Substitutions in a nanobody against an SMP-30/gluconolactonase/LRE family protein

Target, from Enterobacterales, possibly one domain of the protein: ANQLGEGPCWHGPEQALYWVDALAPAVHRLDAAGNHDHWVMPEIIGSFVFRRGGGLVGALKTGFATIDLADGAVHTIV

Starting nanobody (VHH): QVQLQESGGGLVQPGGSLRLSCAASGRTSGITTMSWFRQAPGKEREFVATALRAGGSTFYADSVQGRFTVSRDNAKNTVYLQMNSLKPEDTAVYYCAIGIVIRPGKSETYWGQGTQVTVSS

Predicted complex (target, then binder):
């Protein structure tokens, strides 16, 4: 499926809205119950898509990376 | 602390319109989202619409898409919900919610007291 996430992006299975604050930089999530979480990114992030098995792939300043939402861990995709 | 003041609710006939507003005051630095939720009697609270600070981006629940418009005035820390083509199923208490980053890795949501919207034939 084509899930191009330039934010805000709705994640249907989770019933949550995601977006980025490129300058902060952070990924944010607001779920349907109104809980707000965010994960600090190591650099500017411009966009993201949802990964099939969980987490995100983000477009960071230096390249694409996977983002693990359990702890915010970022791993570069070369 | 952040204080939220909602207004604009009321009784309206099906097909009518209402405009809600919610002004945030107090410590308002760090606001990232200004959102509307609603709760009908006997139902769980549900998301309606949100306005992001950056870029003016907005997002709507499917049930209101095309009928409701959210907007915000960042200078006044105020979010609005224009509700058109109202239906009986829109009857609910509408809550303003703002998302604030307190510090890196910690954010909170602040809620208003709610304003009643009743759509009745």
């Amino acid at each position: 499926a084509n899930q191009l996430g330039e934010g805000p992006c709705w994640h249907g299975p989770e019933q949550a809205l995601y977006w980025v604050d490129a300058l902060a930089p952070a990924v944010h999530r607001l779920d349907a119950a109104g809980n707000h979480d965010h994960w600090v990114m190591p650099e500017i992030i411009g966009s993201f898509v949802f990964r099939r098995g969980g987490g995100l792939v983000g477009a960071l300043k230096t390249g694409f990376a996977t983002i693990d939402l359990a702890d915010g861990a970022v791993h570069t995709i070369v | 602390q952040v204080q939220l003041q909602e207004s604009g609710g009321g009784l309206v006939q099906p097909g009518g319109s209402l405009r809600l507003s919610c002004a945030a005051s107090g410590r308002t630095s760090g606001i990232t989202t200004m959102s509307w939720f609603r709760q009908a009697p006997g139902k769980e609270r549900e998301f309606v619409a949100t306005a992001l600070r950056a870029g003016g981006s907005t997002f709507y629940a499917d049930s209101v898409q095309g009928r409701f418009t959210v907007s915000r005035d960042n200078a006044k820390n105020t979010v609005y919900l224009q509700m058109n083509s109202l239906k009986p199923e829109d009857t609910a208490v509408y809550y303003c919610a703002i998302g604030i980053v307190i510090r890196p890795g910690k954010s909170e949501t602040y809620w208003g007291q709610g304003t009643q919207v009743t759509v009745s034939s």

The site consists mainly of target strands bearing Trp10, Leu17, Trp19, Asp21, His28, Leu30, His36 and His38, with loops around Pro8 and Ala32. The nanobody's CDR1 and CDR2 meet the target's Pro8 to Trp19 region, CDR3 runs along target Gly34 to His38, and the framework touches target Ala32 and Gly34. Numbering is sequential along each chain and follows no antibody scheme.

All structures and effects on binding here are computed, not measured. Each design makes substitutions in the reference, the best nanobody so far, which is initially the starting sequence.

1. What follows from changing arginine 53 to lysine, threonine 58 to tryptophan, phenylalanine 59 to leucine and glycine 105 to leucine? Result: The design is predicted to bind more weakly. In the reference, Phe59 rests against target Trp10 and Leu17, and the Gly105 backbone hydrogen-bonds to target His38. The variant cannot be placed reliably, so the fate of these contacts is unknown.

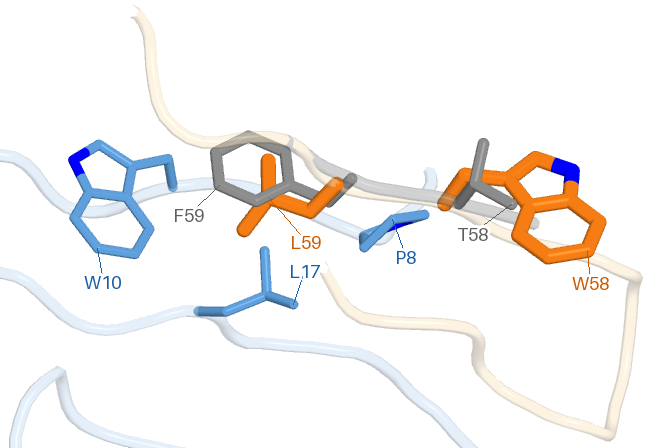
Phenylalanine 59 to leucine and threonine 58 to tryptophan, overlaid on the reference pose, with old side chains gray, new ones orange and target Pro8, Trp10 and Leu17 blue. In every panel, a dashed line is a polar contact in that particular model; the text follows the consensus of the predictions, so the two can differ.

2. How does threonine 32 to glutamine, in CDR1, fare? Result: It is predicted to bind more tightly and becomes the reference. Threonine only grazes target Trp19, His28 and His36, whereas the longer glutamine lies against both histidines. That reach may contribute, though this comparison cannot show that it is necessary.

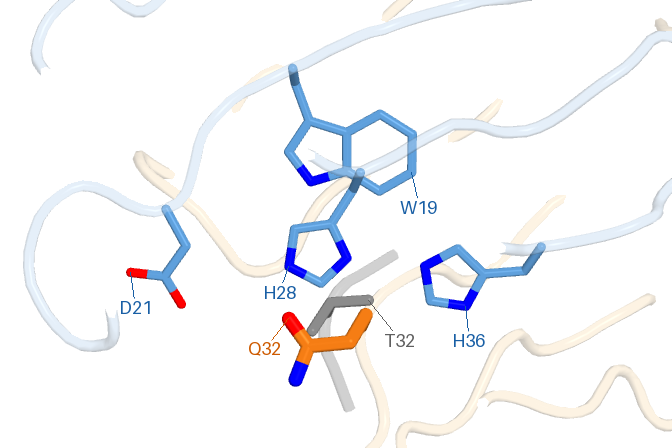
Threonine 32 to glutamine, with target Trp19, Asp21, His28 and His36.

3. What does serine 57 to lysine do in CDR2? Result: Predicted binding is about the same, and the reference stays. Lysine keeps the contact with target Pro8, adding a salt bridge to target Glu6 and a hydrogen bond to the target Gly7 backbone. The cost of desolvating and ordering a flexible side chain may offset these gains.

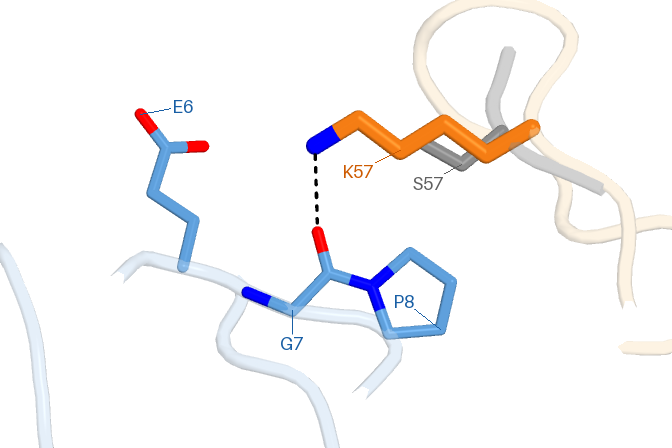
Serine 57 to lysine, with target Glu6, Gly7 and Pro8.

4. What comes of changing leucine 52 to alanine in CDR2? Result: A far weaker binder is expected. Leucine spans target Pro8 and Trp19, but alanine reaches only the tryptophan. Lost hydrophobic packing is the likely cause, and new contacts from nanobody Gln32 to target Asp21 and nanobody Trp111 to target Ala33 do not compensate.

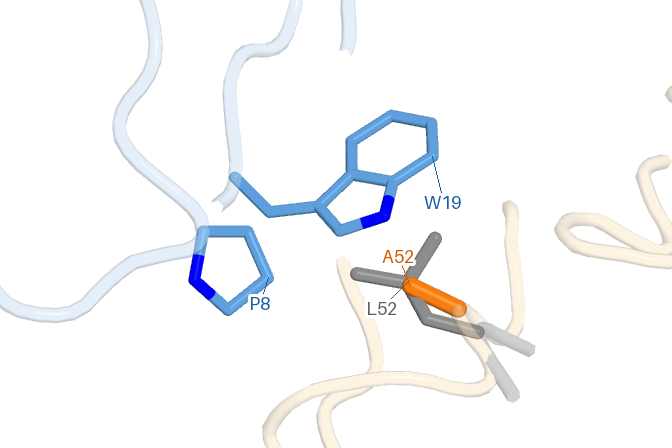
Leucine 52 to alanine, with target Pro8 and Trp19.

5. How do glutamine 32 to glutamate, serine 35 to glycine, threonine 50 to arginine and arginine 53 to lysine act together? Result: The design is far inferior by the score. It has no dependable modelled pose. Nanobody Thr50 sits beside target Leu17 and Leu30, where a large charged residue could fit poorly, but no single substitution can be blamed.

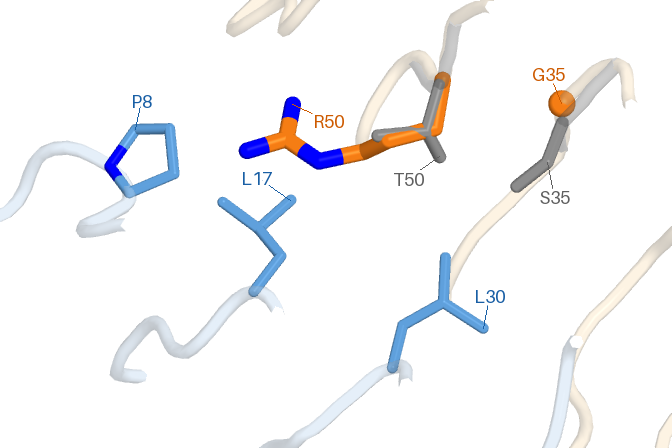
Threonine 50 to arginine and serine 35 to glycine, overlaid on the reference pose, with target Pro8, Leu17 and Leu30.

6. What is the effect of phenylalanine 59 to valine in CDR2? Result: The nanobody is predicted to bind more weakly. Valine retains target Leu17 but trades target Trp10 for Pro8, while nanobody Trp111 gains target Ala33. Aromatic packing against the tryptophan seems worth more than these replacements.

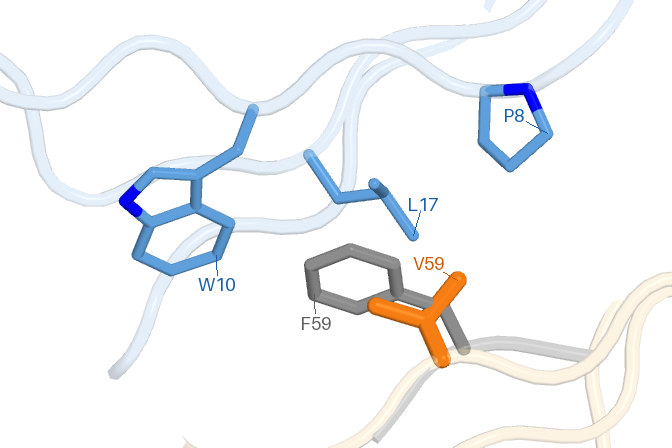
Phenylalanine 59 to valine, with target Pro8, Trp10 and Leu17.

7. How does serine 107 to glycine, in CDR3, compare? Result: It is expected to be a weaker binder. Serine lies against target His36 and hydrogen-bonds to target His38, while glycine merely brushes His36. Losing the hydroxyl, and perhaps loosening the loop, could explain this.

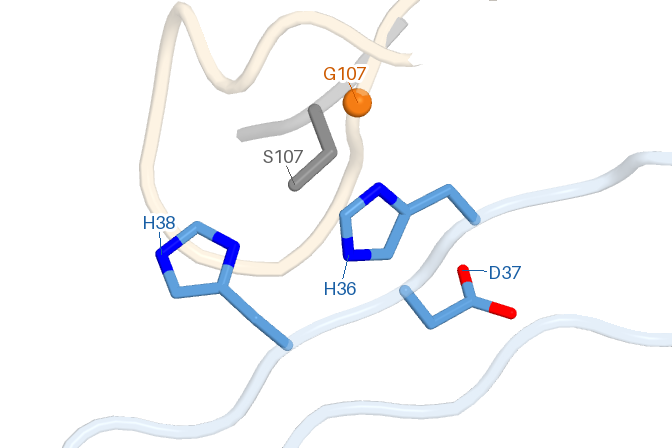
Serine 107 to glycine, with target His36, Asp37 and His38.

8. What about isoleucine 100 to histidine with serine 107 to glutamate? Result: This CDR3 pair is inferior by the score. Glu107 keeps serine's partners and adds target Asp37 and the His38 backbone, and nanobody Ala54 gains target Asp21. His100 loses only isoleucine's glancing contact with target His36. The contacts do not explain the decline.

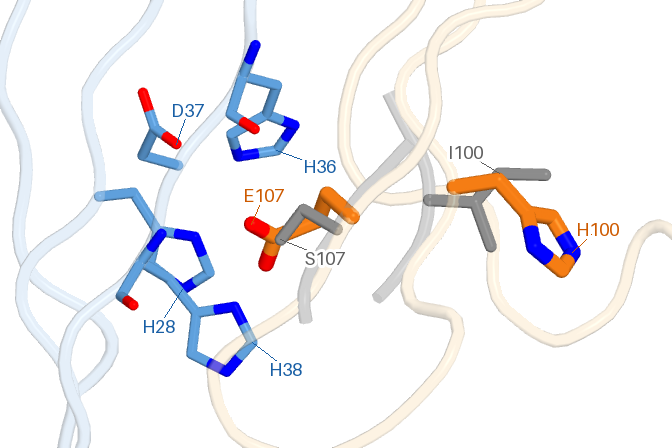
Serine 107 to glutamate and isoleucine 100 to histidine, with target His28, His36, Asp37 and His38.

9. What follows from threonine 33 to methionine, threonine 58 to histidine, glycine 105 to threonine and lysine 106 to threonine? Result: The design is predicted to bind far more weakly. Met33 keeps target Trp19 and adds Leu30, but Thr105 lacks glycine's backbone hydrogen bond to target His38. Among other shifts, framework Phe37 exchanges target Gly34 for Leu30. The lost bond may matter, although the substitutions cannot be separated.

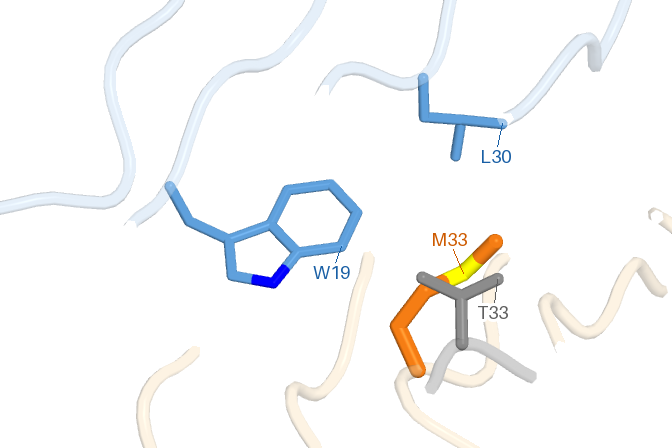
Threonine 33 to methionine, with target Trp19 and Leu30.

10. How does CDR3 respond to glycine 99 to aspartate and glycine 105 to tyrosine? Result: A much weaker binder is expected. The glycines lie by target His36 and His38, respectively. Added charge or bulk might distort the loop, but without a trustworthy pose this remains conjecture.

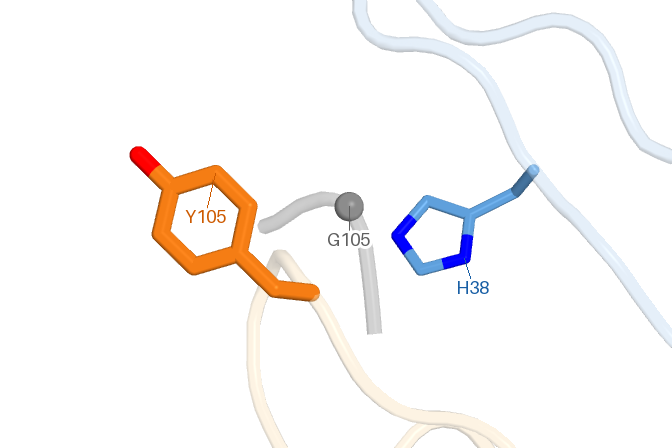
Glycine 105 to tyrosine, with target His38.

11. What does serine 57 to glycine do? Result: Predicted binding is essentially unchanged, so serine stays. The contact with target Pro8 disappears, suggesting that serine contributes little there.

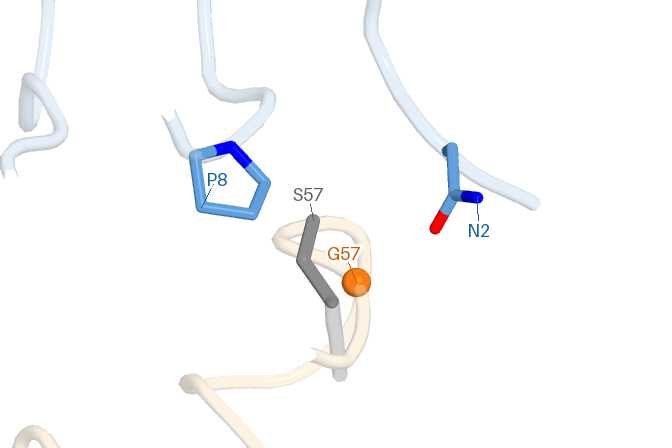
Serine 57 to glycine, with target Asn2 and Pro8.

12. How does glutamine 32 to aspartate fare? Result: It is about level by the score, and glutamine is kept. Aspartate gives up packing against target His28 and His36 and sits near the like charge of target Asp21. Nanobody Ala54 gains contact with that same residue, but the contacts do not clearly explain the tolerance.

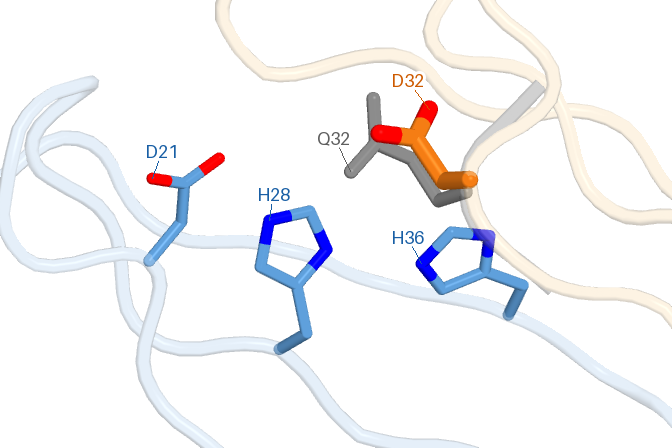
Glutamine 32 to aspartate, with target Asp21, His28 and His36.

13. What comes of threonine 109 to isoleucine in CDR3? Result: The design is predicted to bind more weakly. Threonine hydrogen-bonds to the target backbone at Gly34 and His36, whereas isoleucine only rests against Gly34. Both side chains are branched, which points to the missing hydroxyl as the cause.

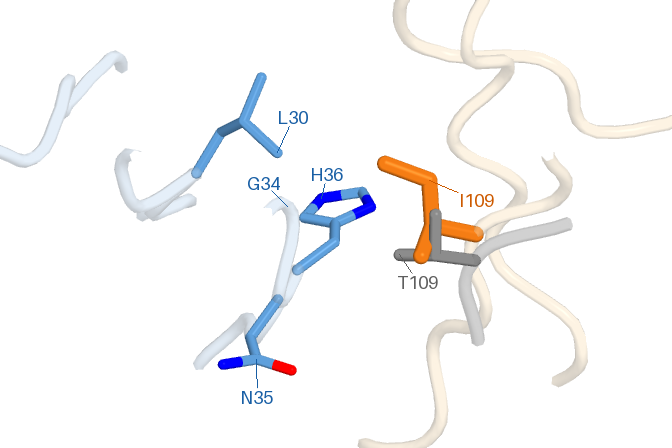
Threonine 109 to isoleucine, with target Leu30, Gly34, Asn35 and His36.

14. And glutamine 32 to asparagine? Result: This design is expected to be a weaker binder. The shorter amide keeps target His36 but loses target His28. Reach alone cannot be the explanation, since aspartate loses both contacts without a predicted penalty.

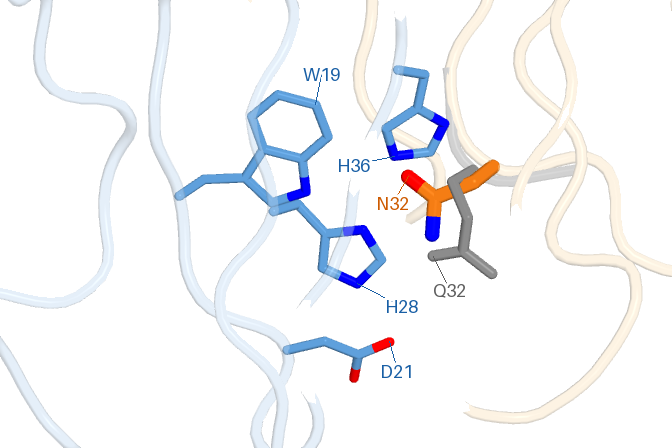
Glutamine 32 to asparagine, with target Trp19, Asp21, His28 and His36.

15. What happens with threonine 33 to phenylalanine and alanine 54 to valine? Result: The pair is predicted to bind more tightly and forms the new reference. In CDR1, Phe33 extends threonine's contact with target Trp19 to Leu30 and His36. In CDR2, Val54 settles against target Trp19 and Asp21, where alanine hardly reaches the surface. Framework Phe37 also gains target Leu30. Fuller coverage of this largely hydrophobic patch probably helps, though neither substitution is tested alone.

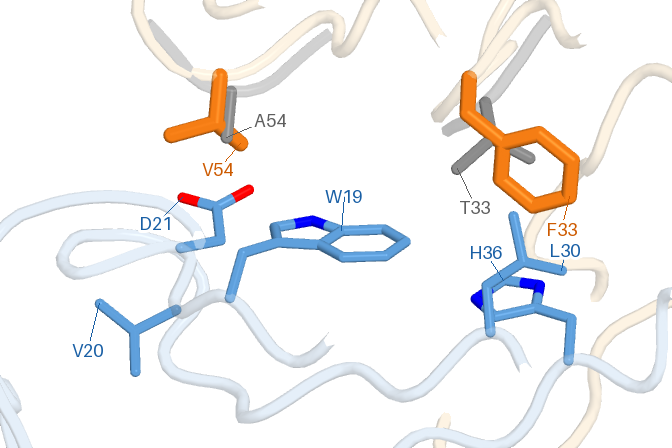
Threonine 33 to phenylalanine and alanine 54 to valine, with target Trp19, Val20, Asp21, Leu30 and His36.

16. How does lysine 106 to arginine compare? Result: Expected binding is much the same, and the reference stands. Both residues put a positive charge in CDR3 and only skim target His38, so little changes at the interface.

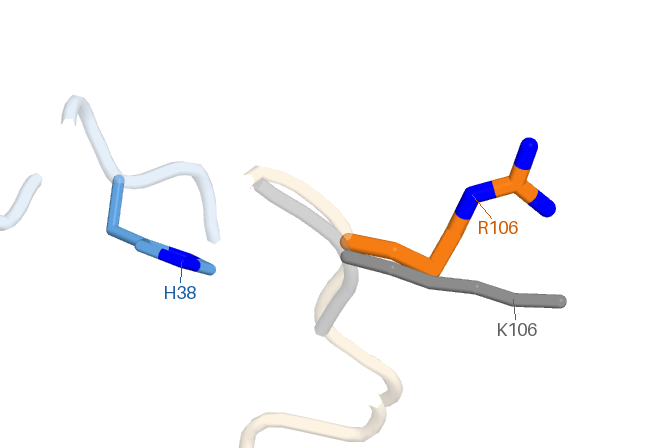
Lysine 106 to arginine, with target His38.

17. What follows from serine 57 to tyrosine, threonine 58 to leucine, glycine 105 to leucine and serine 107 to phenylalanine? Result: By the score, the design is far inferior. Tyr57 adds target Gly7, and Phe107 lies against target His28, His36 and His38. However, positions 105 and 107 lose their hydrogen bonds to target His38, and nanobody Gln32 and Val101 lose their histidine packing. Bulk in CDR3 plausibly disrupts this polar arrangement.

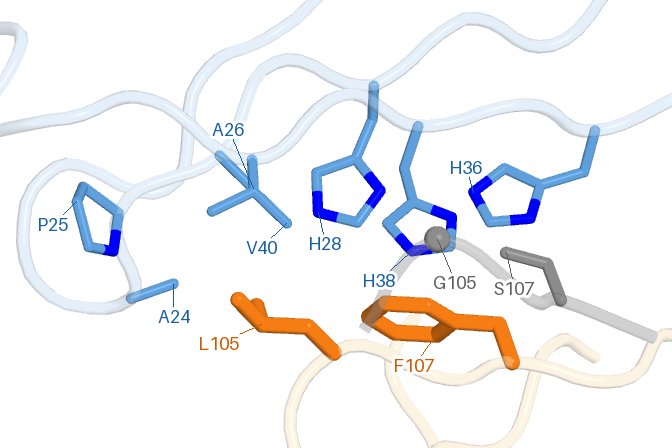
Serine 107 to phenylalanine and glycine 105 to leucine, with target residues including His28, His36, His38 and Val40.

18. What does glycine 105 to asparagine do? Result: Predicted binding hardly moves, so glycine stays. Asparagine preserves the backbone hydrogen bond to target His38 and adds a bond to the target Val40 backbone. The position can evidently accept a side chain, though the extra bond brings no clear gain.

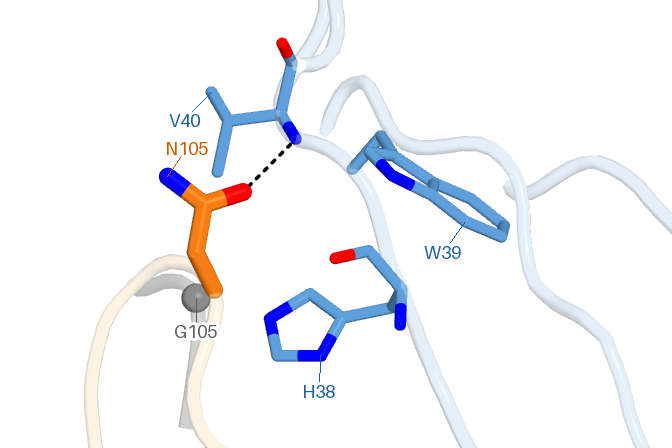
Glycine 105 to asparagine, with target His38, Trp39 and Val40.

19. How do serine 57 to tyrosine, glycine 105 to asparagine, lysine 106 to arginine and glutamate 108 to proline act together? Result: The design is expected to be a stronger binder and becomes the reference. Tyr57 covers target Glu6 and Gly7 as well as Pro8. Asn105 and Arg106 only graze target His38, with the backbone bond from position 105 gone, but nanobody Ser107 gains backbone-involving hydrogen bonds with target His36. Pro108, replacing a glutamate with no persistent contact, brushes that histidine and may stiffen the loop. The substitutions at 105 and 106 are neutral singly, which suggests a role for tyrosine, proline or the combination.

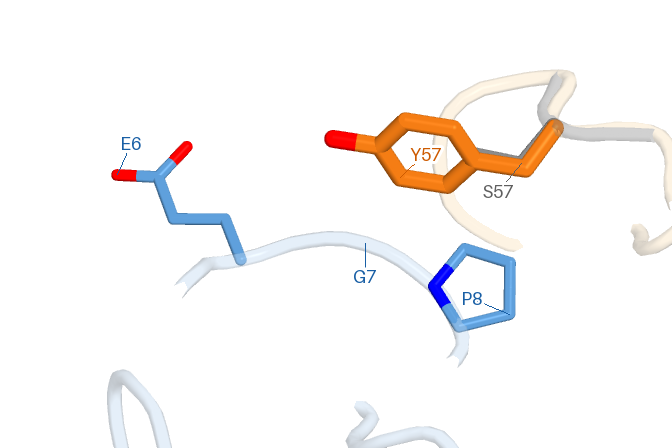
Serine 57 to tyrosine, with target Glu6, Gly7 and Pro8.

The best overall is design 19, which also carries the substitutions of designs 2 and 15. It is predicted to bind far more tightly than the start, with moderate confidence in the modelled interface.

Final nanobody: QVQLQESGGGLVQPGGSLRLSCAASGRTSGIQFMSWFRQAPGKEREFVATALRVGGYTFYADSVQGRFTVSRDNAKNTVYLQMNSLKPEDTAVYYCAIGIVIRPNRSPTYWGQGTQVTVSS

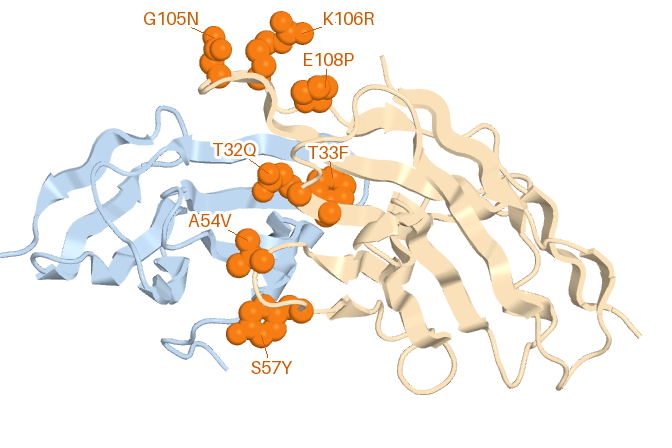
The final complex, with the target pale blue, the nanobody pale orange and side chains that differ from the start as orange spheres.

The predictions favor substantial hydrophobic side chains over target Pro8, Trp10, Leu17, Trp19 and Leu30. Nanobody Leu52 and aromatic Phe59 have the most direct support, and Phe33 and Val54 are favored as a pair. Framework Phe37 and Trp111 cover the area around target Gly34, and nanobody Arg53 forms a salt bridge with target Asp21 in the final model, although none of these is tested alone.

Along target Gly34 to His38, the predictions favor small hydroxyl-bearing residues, nanobody Ser107 and Thr109, that hydrogen-bond to the backbone and histidine. At nanobody position 32, glutamine is preferred to threonine or asparagine, with aspartate about equal. Position 57 is permissive, and Tyr57 and Pro108 are supported only as part of a combination.

The predictions disfavor shrinking nanobody Leu52 or Phe59 and removing the hydroxyl at 107 or 109. Leucine, threonine and tyrosine at 105 also deserve caution, since they appear only in inferior designs, though always alongside other substitutions. An extra salt bridge or hydrogen bond does not by itself ensure tighter predicted binding.